# Binding a JAB domain-containing protein with a minibinder

The site on this JAB domain-containing protein from Burkholderiales poses a mixed chemical problem. An exposed strand edge offers backbone hydrogen bonds, nonpolar patches lie beside a polar cluster rich in histidine, and both acidic and basic side chains line the rim. A 79-residue minibinder has to meet all of these with one small fold. All structures and binding effects described here are inferred by computation, not observed in experiments.

Target sequence: MSWALPSNLLADSVEIMRPNGLHGNEGLALWLGDEHDGTARVTHILRLHGSGFVAGPLQLSLSMRAISRITDLSDELGLYWVGQIHSHPGTFVDLSRVDRAFGVKVQDYLSVVCPHYAQARTNDLDDCGVHVFDDGAYRRFTQREVGGRIRVGQHKAEVLNLEVHA

Starting binder sequence: LEEEYVYGQRFYMSREEMKQFAEKILEDAKKEIEEMEEELEELSDYEKRDLELLKKMEKEMQEDYEKGNYLAAFSLKFS

Folding the sequences together gives this model.
Amino acid sequence: MSWALPSNLLADSVEIMRPNGLHGNEGLALWLGDEHDGTARVTHILRLHGSGFVAGPLQLSLSMRAISRITDLSDELGLYWVGQIHSHPGTFVDLSRVDRAFGVKVQDYLSVVCPHYAQARTNDLDDCGVHVFDDGAYRRFTQREVGGRIRVGQHKAEVLNLEVHA
Amino acid sequence: LEEEYVYGQRFYMSREEMKQFAEKILEDAKKEIEEMEEELEELSDYEKRDLELLKKMEKEMQEDYEKGNYLAAFSLKFS
Repeated sequence: MSWALPSNLLADSVEIMRPNGLHGNEGLALWLGDEHDGTARVTHILRLHGSGFVAGPLQLSLSMRAISRITDLSDELGLYWVGQIHSHPGTFVDLSRVDRAFGVKVQDYLSVVCPHYAQARTNDLDDCGVHVFDDGAYRRFTQREVGGRIRVGQHKAEVLNLEVHA
Repeated sequence: LEEEYVYGQRFYMSREEMKQFAEKILEDAKKEIEEMEEELEELSDYEKRDLELLKKMEKEMQEDYEKGNYLAAFSLKFS
């Protein structure tokens, strides 16, 4: 699997997470897209709000109804969950054991961790931990793997706002 | 058969299939807890907090499983 990321991916994802980080909370942006010839292309960035998305200082959660609502939206658009980014408080950008145990468990799902509650200007994946769900577990990419498997394209993703409930 | 949602895909899953998925999630979480506890003295303060969250979430999901609520395994949590 290779990934084609839009040119606005990190900037717009950081802006989605920034308000949460201003209040000392973790943030999340989801990435929807399509697949063609073994390349996953991110076309939409999803901002979540409402009672189905809970953001705390050390944790995030999505309710079953939130997941159902997001799935309905992706079906309507003819898209699927390509990946996500979420923020951590400090410099640690590995996935936590909670992330690995209770996160998305779909082959080739991309899970990126952004440092500093998304308050730093993050313009490059080299500032993040990049992980893929592969053969039953998350594995972190080396910098060489990021450069070889992921490219930033010229296309722009659309940002969608979605209210979700508990 | 029941209709279920798994991360941008719509599935028809039996209650038995949902049960098996929940069992897998719980099994993997218990294995992670066991591995971290084998290294307990070597864990950083961050890793100890991570272990405590993992144990809490596994316990909550185990309790739901024992009550026959297998849908809880389809919620998402991050830290």

Each round changes the reference, meaning the best binder so far, and is compared with it. Changed positions always belong to the binder, and target residues are marked as such.

## The paired strand and its flanks

Round 1 makes R49->D in helix 2, which is predicted to be neutral. The arginine only grazes target L58, while the aspartate rests against it. Tolerance of a charge reversal suggests that charge matters little here, and the starting design remains the reference.

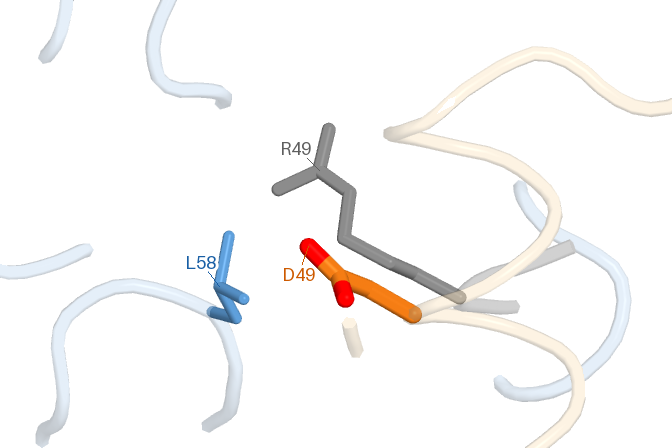
R49->D beside target L58, with the old side chain in gray, the new one in orange and target residues in blue. Each close-up shows one of several predicted models, with close polar atoms joined by dashes; the text follows the consensus of the predictions, so the two can differ.

In round 2, L76->Y in strand 3 is predicted to impair binding. Both residues pair through their backbone with target L62 and sit among target L62, I67, W81, G103 and V104. Since the partners stay the same, the likely problem is fit: a bulky ring with a hydroxyl may suit this nonpolar pocket less well. Leucine stays.

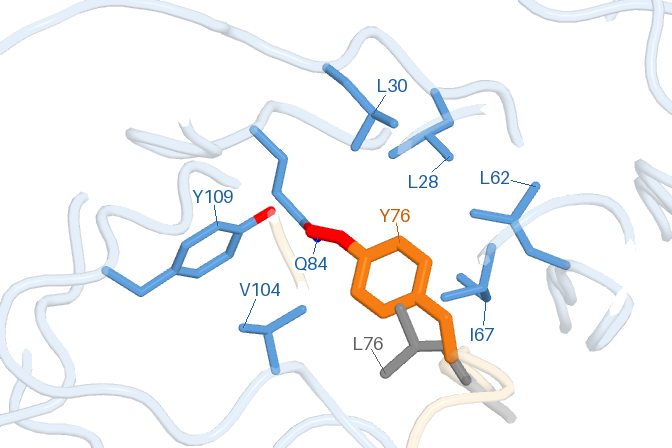
L76->Y among target L62, I67, Q84 and V104.

Round 3 tries Q9->Y in strand 2, and predicted affinity holds level. Glutamine skims target T71 and Y80, whereas tyrosine leans on target Y80. The added aromatic contact brings no evident benefit and is not kept.

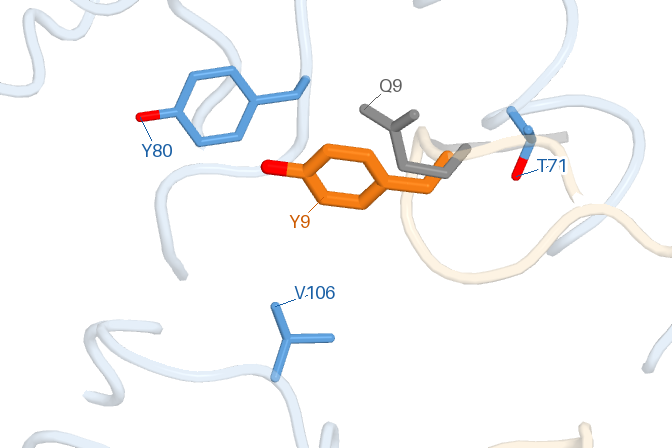
Q9->Y near target T71, Y80 and V106.

K77->S, in round 4, is predicted to be neutral and is set aside. This strand 3 position forms a backbone hydrogen bond with target F102, which serine can make as readily as lysine. Elsewhere, binder L53 gains contact with target Q59 and V98, and binder F78 with target H86.

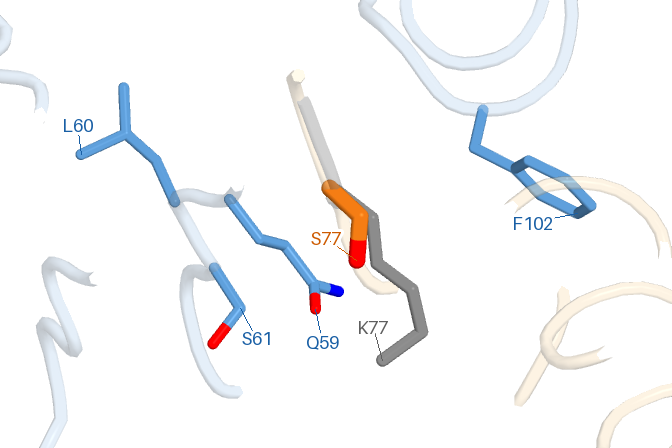
K77->S with target Q59, L60, S61 and F102.

## The helical face

Round 5 introduces E32->K in helix 1, and predicted affinity decreases. Glutamate forms a salt bridge with target R97. Lysine still touches that arginine but puts like charges together, which probably explains the loss. The glutamate is retained.

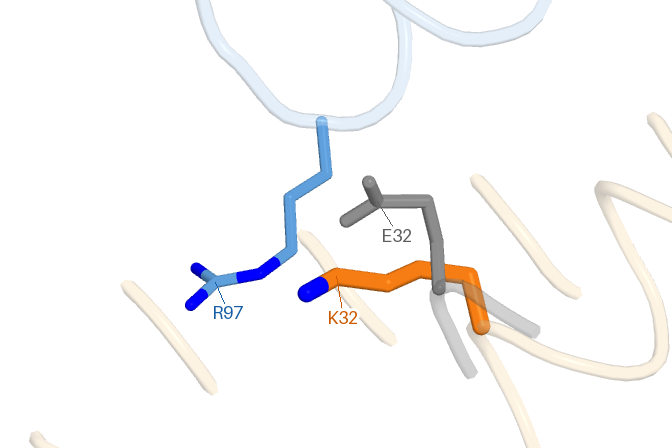
E32->K beside target R97.

Round 6 combines M57->L/L71->V/K77->H and outperforms the reference in silico by a wide margin. In helix 2, leucine covers target V98 and F102 as methionine did, with a less flexible side chain. In helix 3, the shorter valine largely withdraws from target M64. Histidine keeps the backbone bond to target F102 and also lies against that residue and target S61.

Binder L53 and F78 gain the same contacts as in round 4, so those alone seem insufficient. A better fit around target F102 is plausible, but no single change can take the credit. All three enter the new reference.

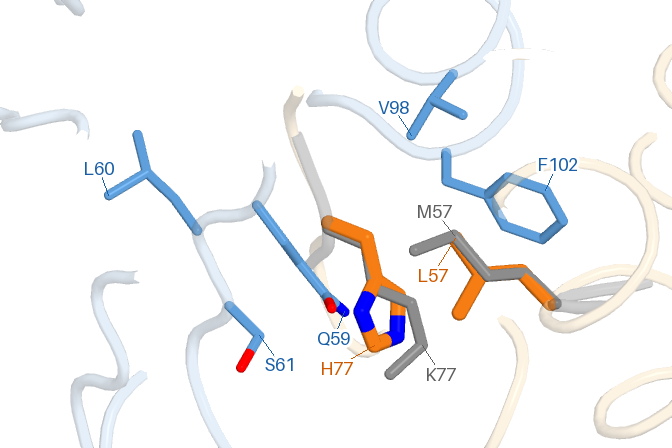
K77->H and M57->L with target S61, V98 and F102.

With M61->I in helix 2, round 7 leaves predicted binding about the same. Isoleucine meets target F102 more fully than methionine does. Binder H77 gains a hydrogen bond to target S61 while binder G8 loses one to target T71, perhaps an even trade. The change is dropped.

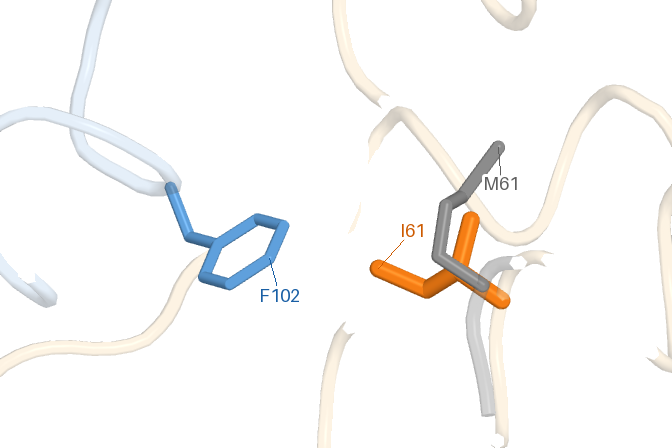
M61->I next to target F102.

## The hairpin and the C-terminal segment

Round 8, G8->L/L76->W/S79->R, is predicted to bind worse. Leucine in the hairpin loop reaches target V106 but gives up the backbone bond to target T71, and nearby binder R10 loses its salt bridges to target D72 and D75. Tryptophan preserves strand pairing but no longer nestles against target L62 and G103. The terminal arginine keeps backbone bonds to target H86, H88 and D99 and adds contact with target L58. Pocket crowding or a displaced hairpin could be responsible, and none of the changes is kept.

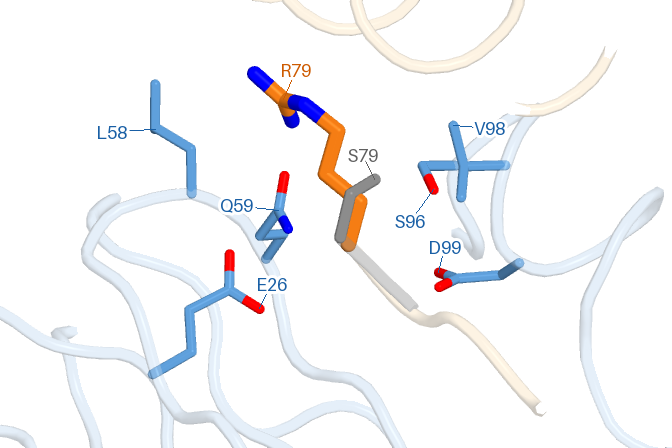
S79->R with target L58, S96, V98 and D99.

In round 9, Y5->L/Y7->V/Q9->S performs on a par with the reference in silico and is not adopted. Leucine settles against target S68 and T71, where tyrosine only brushed target M64 and I67. Valine holds on to target W81 and V104 but lets go of target K105 and V106, and serine remains marginal. Smaller nonpolar residues apparently can stand in for the two tyrosines.

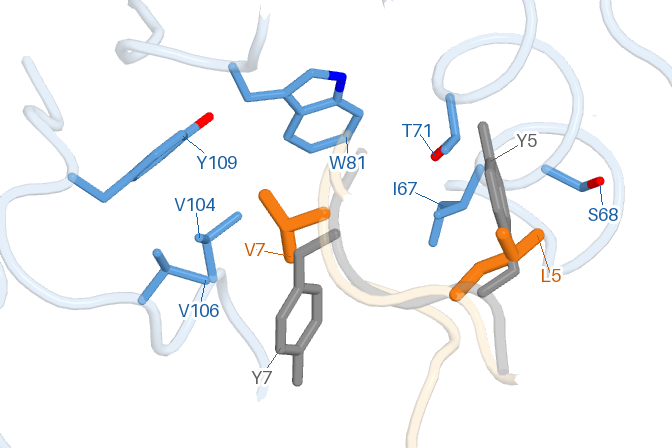
Y7->V and Y5->L with target S68, T71, W81 and V104.

L76->N, in round 10, is predicted to be deleterious. The backbone bond and contact with target L62 survive, but contacts with target I67, W81, G103 and V104 disappear. A small amide probably leaves the greasy pocket poorly filled. Together with round 2, this suggests that both size and nonpolar character matter, and leucine stays.

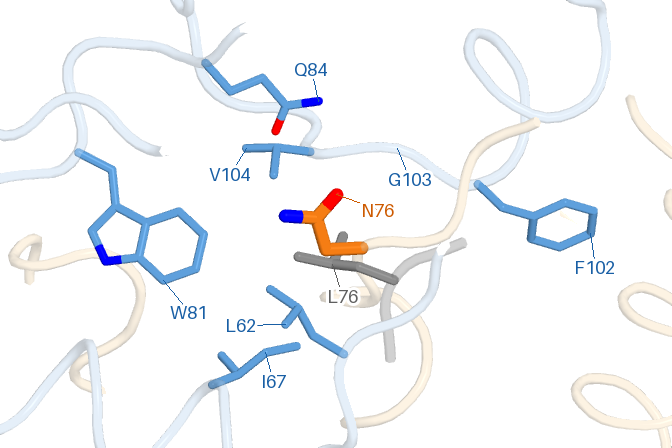
L76->N among target L62, I67, W81 and V104.

## The basic rim and the strand edge

Round 11 makes M36->G in helix 1, which is predicted to improve binding. Methionine lies against target R97, which glycine scarcely reaches. Meanwhile, new salt bridges join binder E32 to target R100 and binder D28 to target K105, although binder S79 loses a hydrogen bond to target S96. Glycine usually destabilizes helices, so the benefit may be indirect, with less bulk letting the acidic face settle against the basic rim. This variant becomes the reference.

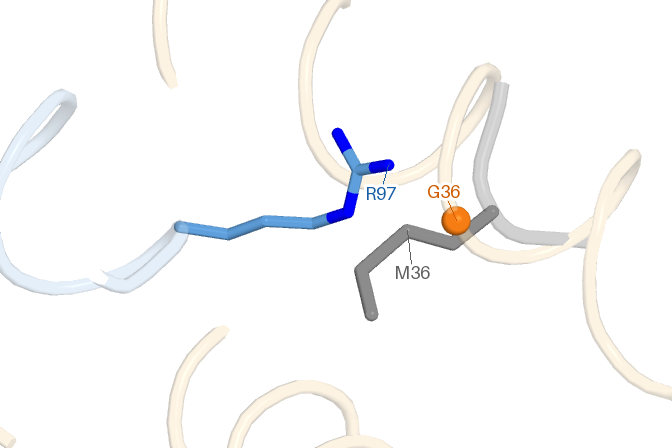
M36->G beside target R97.

Predicted affinity is essentially unchanged by S75->D in round 12. In the loop before strand 3, serine makes only glancing contacts, while aspartate touches target S63 and accepts a hydrogen bond from the backbone of target M64. The cost of stripping water from a carboxylate may cancel that gain. Serine is retained.

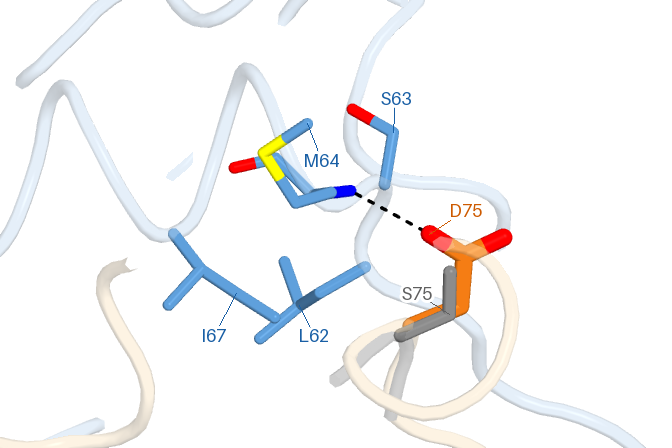
S75->D with target L62, S63, M64 and I67.

Round 13, H77->L/F78->S/S79->K, underperforms in silico and is discarded. Leucine touches target Q59, V98 and F102 but lacks the backbone bond to the last of these. Serine loses phenylalanine's pairing with target L60 and its contacts with target Q84, H86 and G103. Lysine rests on target D99 without the former terminal hydrogen bonds. Even binder L76 unpairs from target L62, suggesting that the whole strand has loosened.

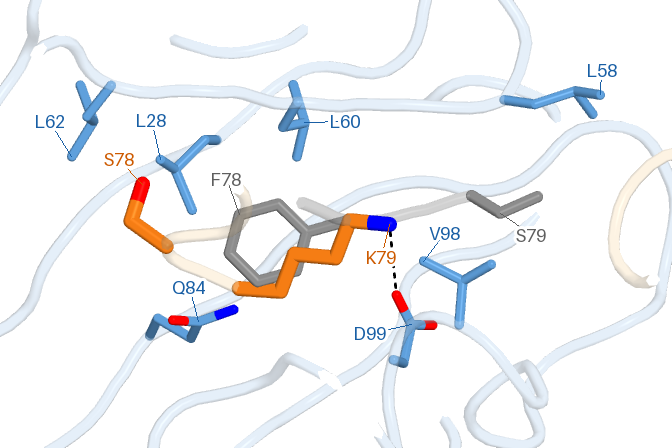
S79->K and F78->S near target L60, Q84 and D99, with the old binder laid onto the new pose.

In round 14, A29->E/A72->L/F74->V is predicted to impair binding severely. Position 29 in helix 1 still touches target F102, now placing a charged residue against the aromatic ring. In helix 3, leucine finds no lasting partner, while valine moves closer to target M64. Burying the glutamate is a plausible cost, as is disturbing the binder's own fold, but the modest contact differences do not explain so large a drop. The reference stands.

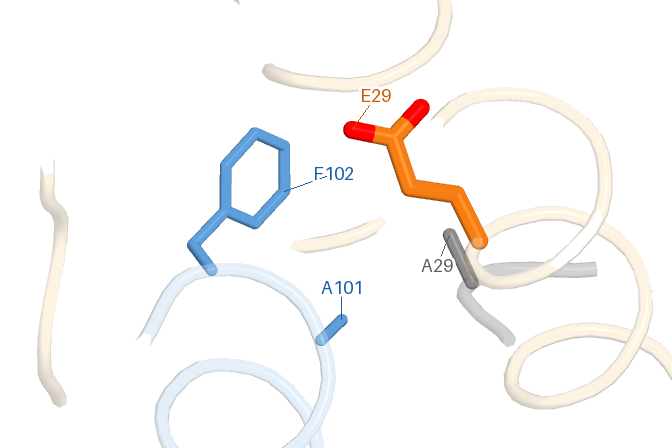
A29->E beside target A101 and F102.

Round 15 tests R10->Y/R49->W/F78->N, which is predicted to be neutral overall. Tyrosine forfeits the salt bridges to target D72 and D75, and tryptophan extends across target L58 and Q59. Asparagine keeps the backbone pairing with target L60 and adds hydrogen bonds to target Q84 and D99, a reasonable match for these polar neighbors. Gains may offset losses, and the set is not carried forward.

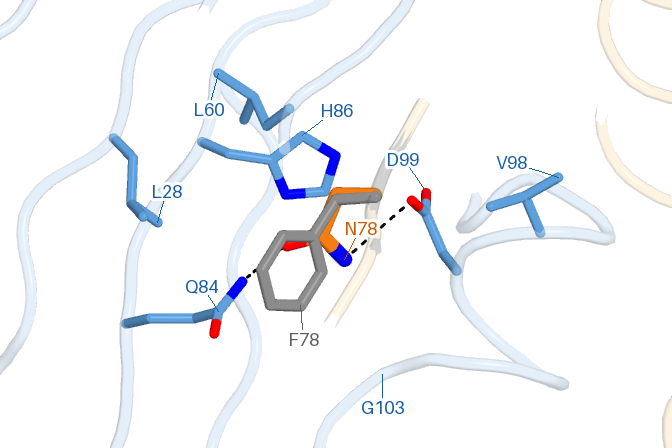
F78->N with target L60, Q84, H86 and D99.

## Along the target helix from M64 to D75

E4->V in strand 1, the change in round 16, is predicted to be beneficial. Glutamate has no stable partner, whereas valine meets target M64. Its branched, nonpolar side chain suits both a strand and a methionine neighbor, which may explain the gain. Other contacts shift too: binder H77 and S79 gain hydrogen bonds to target S61 and S96, respectively, and binder G8 loses its bond to target T71. Valine joins the reference.

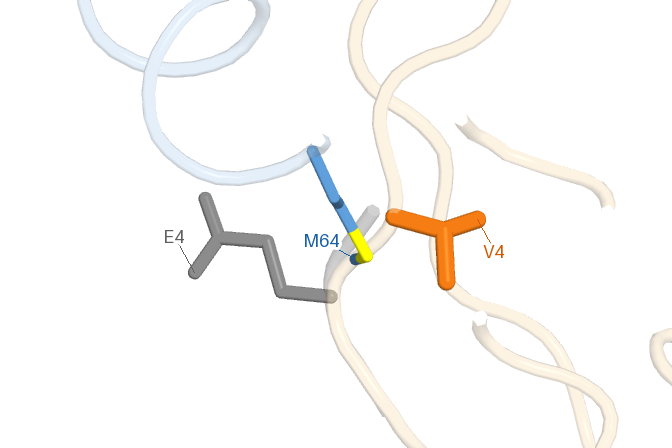
E4->V beside target M64, with the old binder laid onto the new pose.

Round 17 applies R49->K/V71->Q/S75->E and is predicted to bind about as well as the reference. Faint contacts become firmer ones with target L58, M64 and S63, respectively. These flexible polar side chains probably bury too little surface to matter, and they are not adopted.

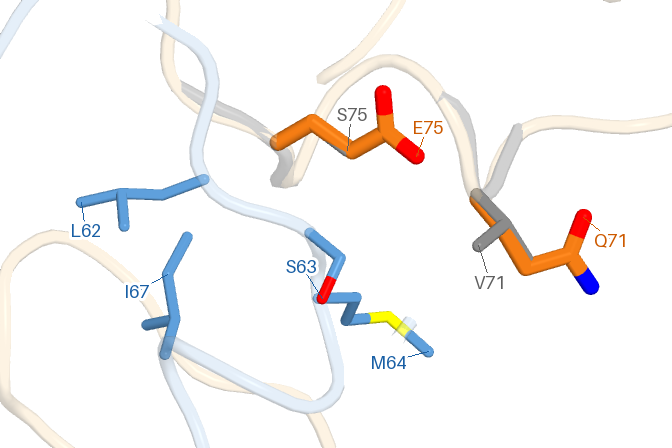
S75->E and V71->Q with target L62, S63, M64 and I67.

With R10->N in strand 2, round 18 sees predicted affinity decrease. Arginine bridges to target D72 and D75, while the short, neutral asparagine hardly reaches target T71 and D75. Lost charge pairing is the likely cause, and the accompanying changes in round 15 may have masked a similar cost. Arginine stays.

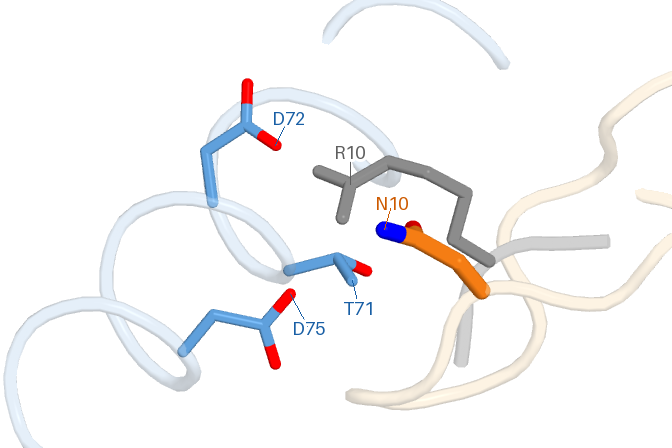
R10->N near target T71, D72 and D75.

## The interface as a whole

The best design is the round 16 variant, carrying E4->V/M36->G/M57->L/L71->V/K77->H. It is predicted to bind far better than the start, and its interface is modelled with confidence.

Final binder sequence: LEEVYVYGQRFYMSREEMKQFAEKILEDAKKEIEEGEEELEELSDYEKRDLELLKKLEKEMQEDYEKGNYVAAFSLHFS

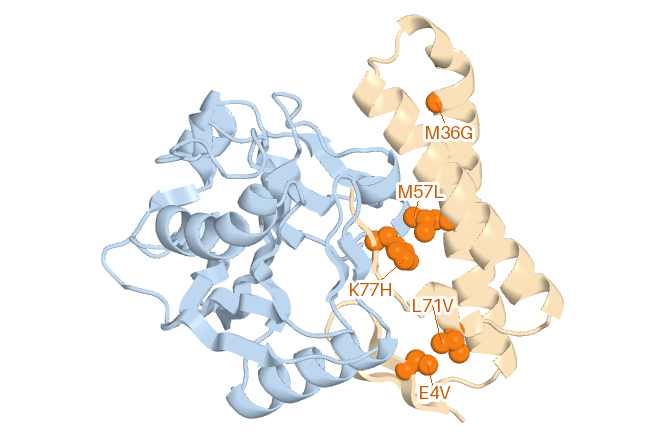
The whole final complex, with the target in pale blue, the binder in pale orange and side chains that differ from the start as orange spheres.

The predictions favor a binder whose positions 76 to 78 pair through the backbone with target L62, F102 and L60, with S79 reaching target H86, H88 and D99. Position 76 does best with leucine, a medium-sized nonpolar residue. Histidine suits position 77, and position 78 takes phenylalanine or, in one combination, an asparagine that preserves pairing.

Around that strand, the models favor nonpolar cover for target F102, including binder A29 and L57, and valine at position 4 against target M64. Charges should complement the rim, with binder D28 and E32 facing target K105, R97 and R100, little bulk at position 36, and binder R10 facing target D72 and D75. Positions 9, 49 and 75 appear permissive. The predictions argue against aromatic or polar residues at 76, a positive charge at 32, removing the charge at 10 without compensation, and changes that unpair the strand. A charge at 29 is also suspect, though it is only tested alongside other changes.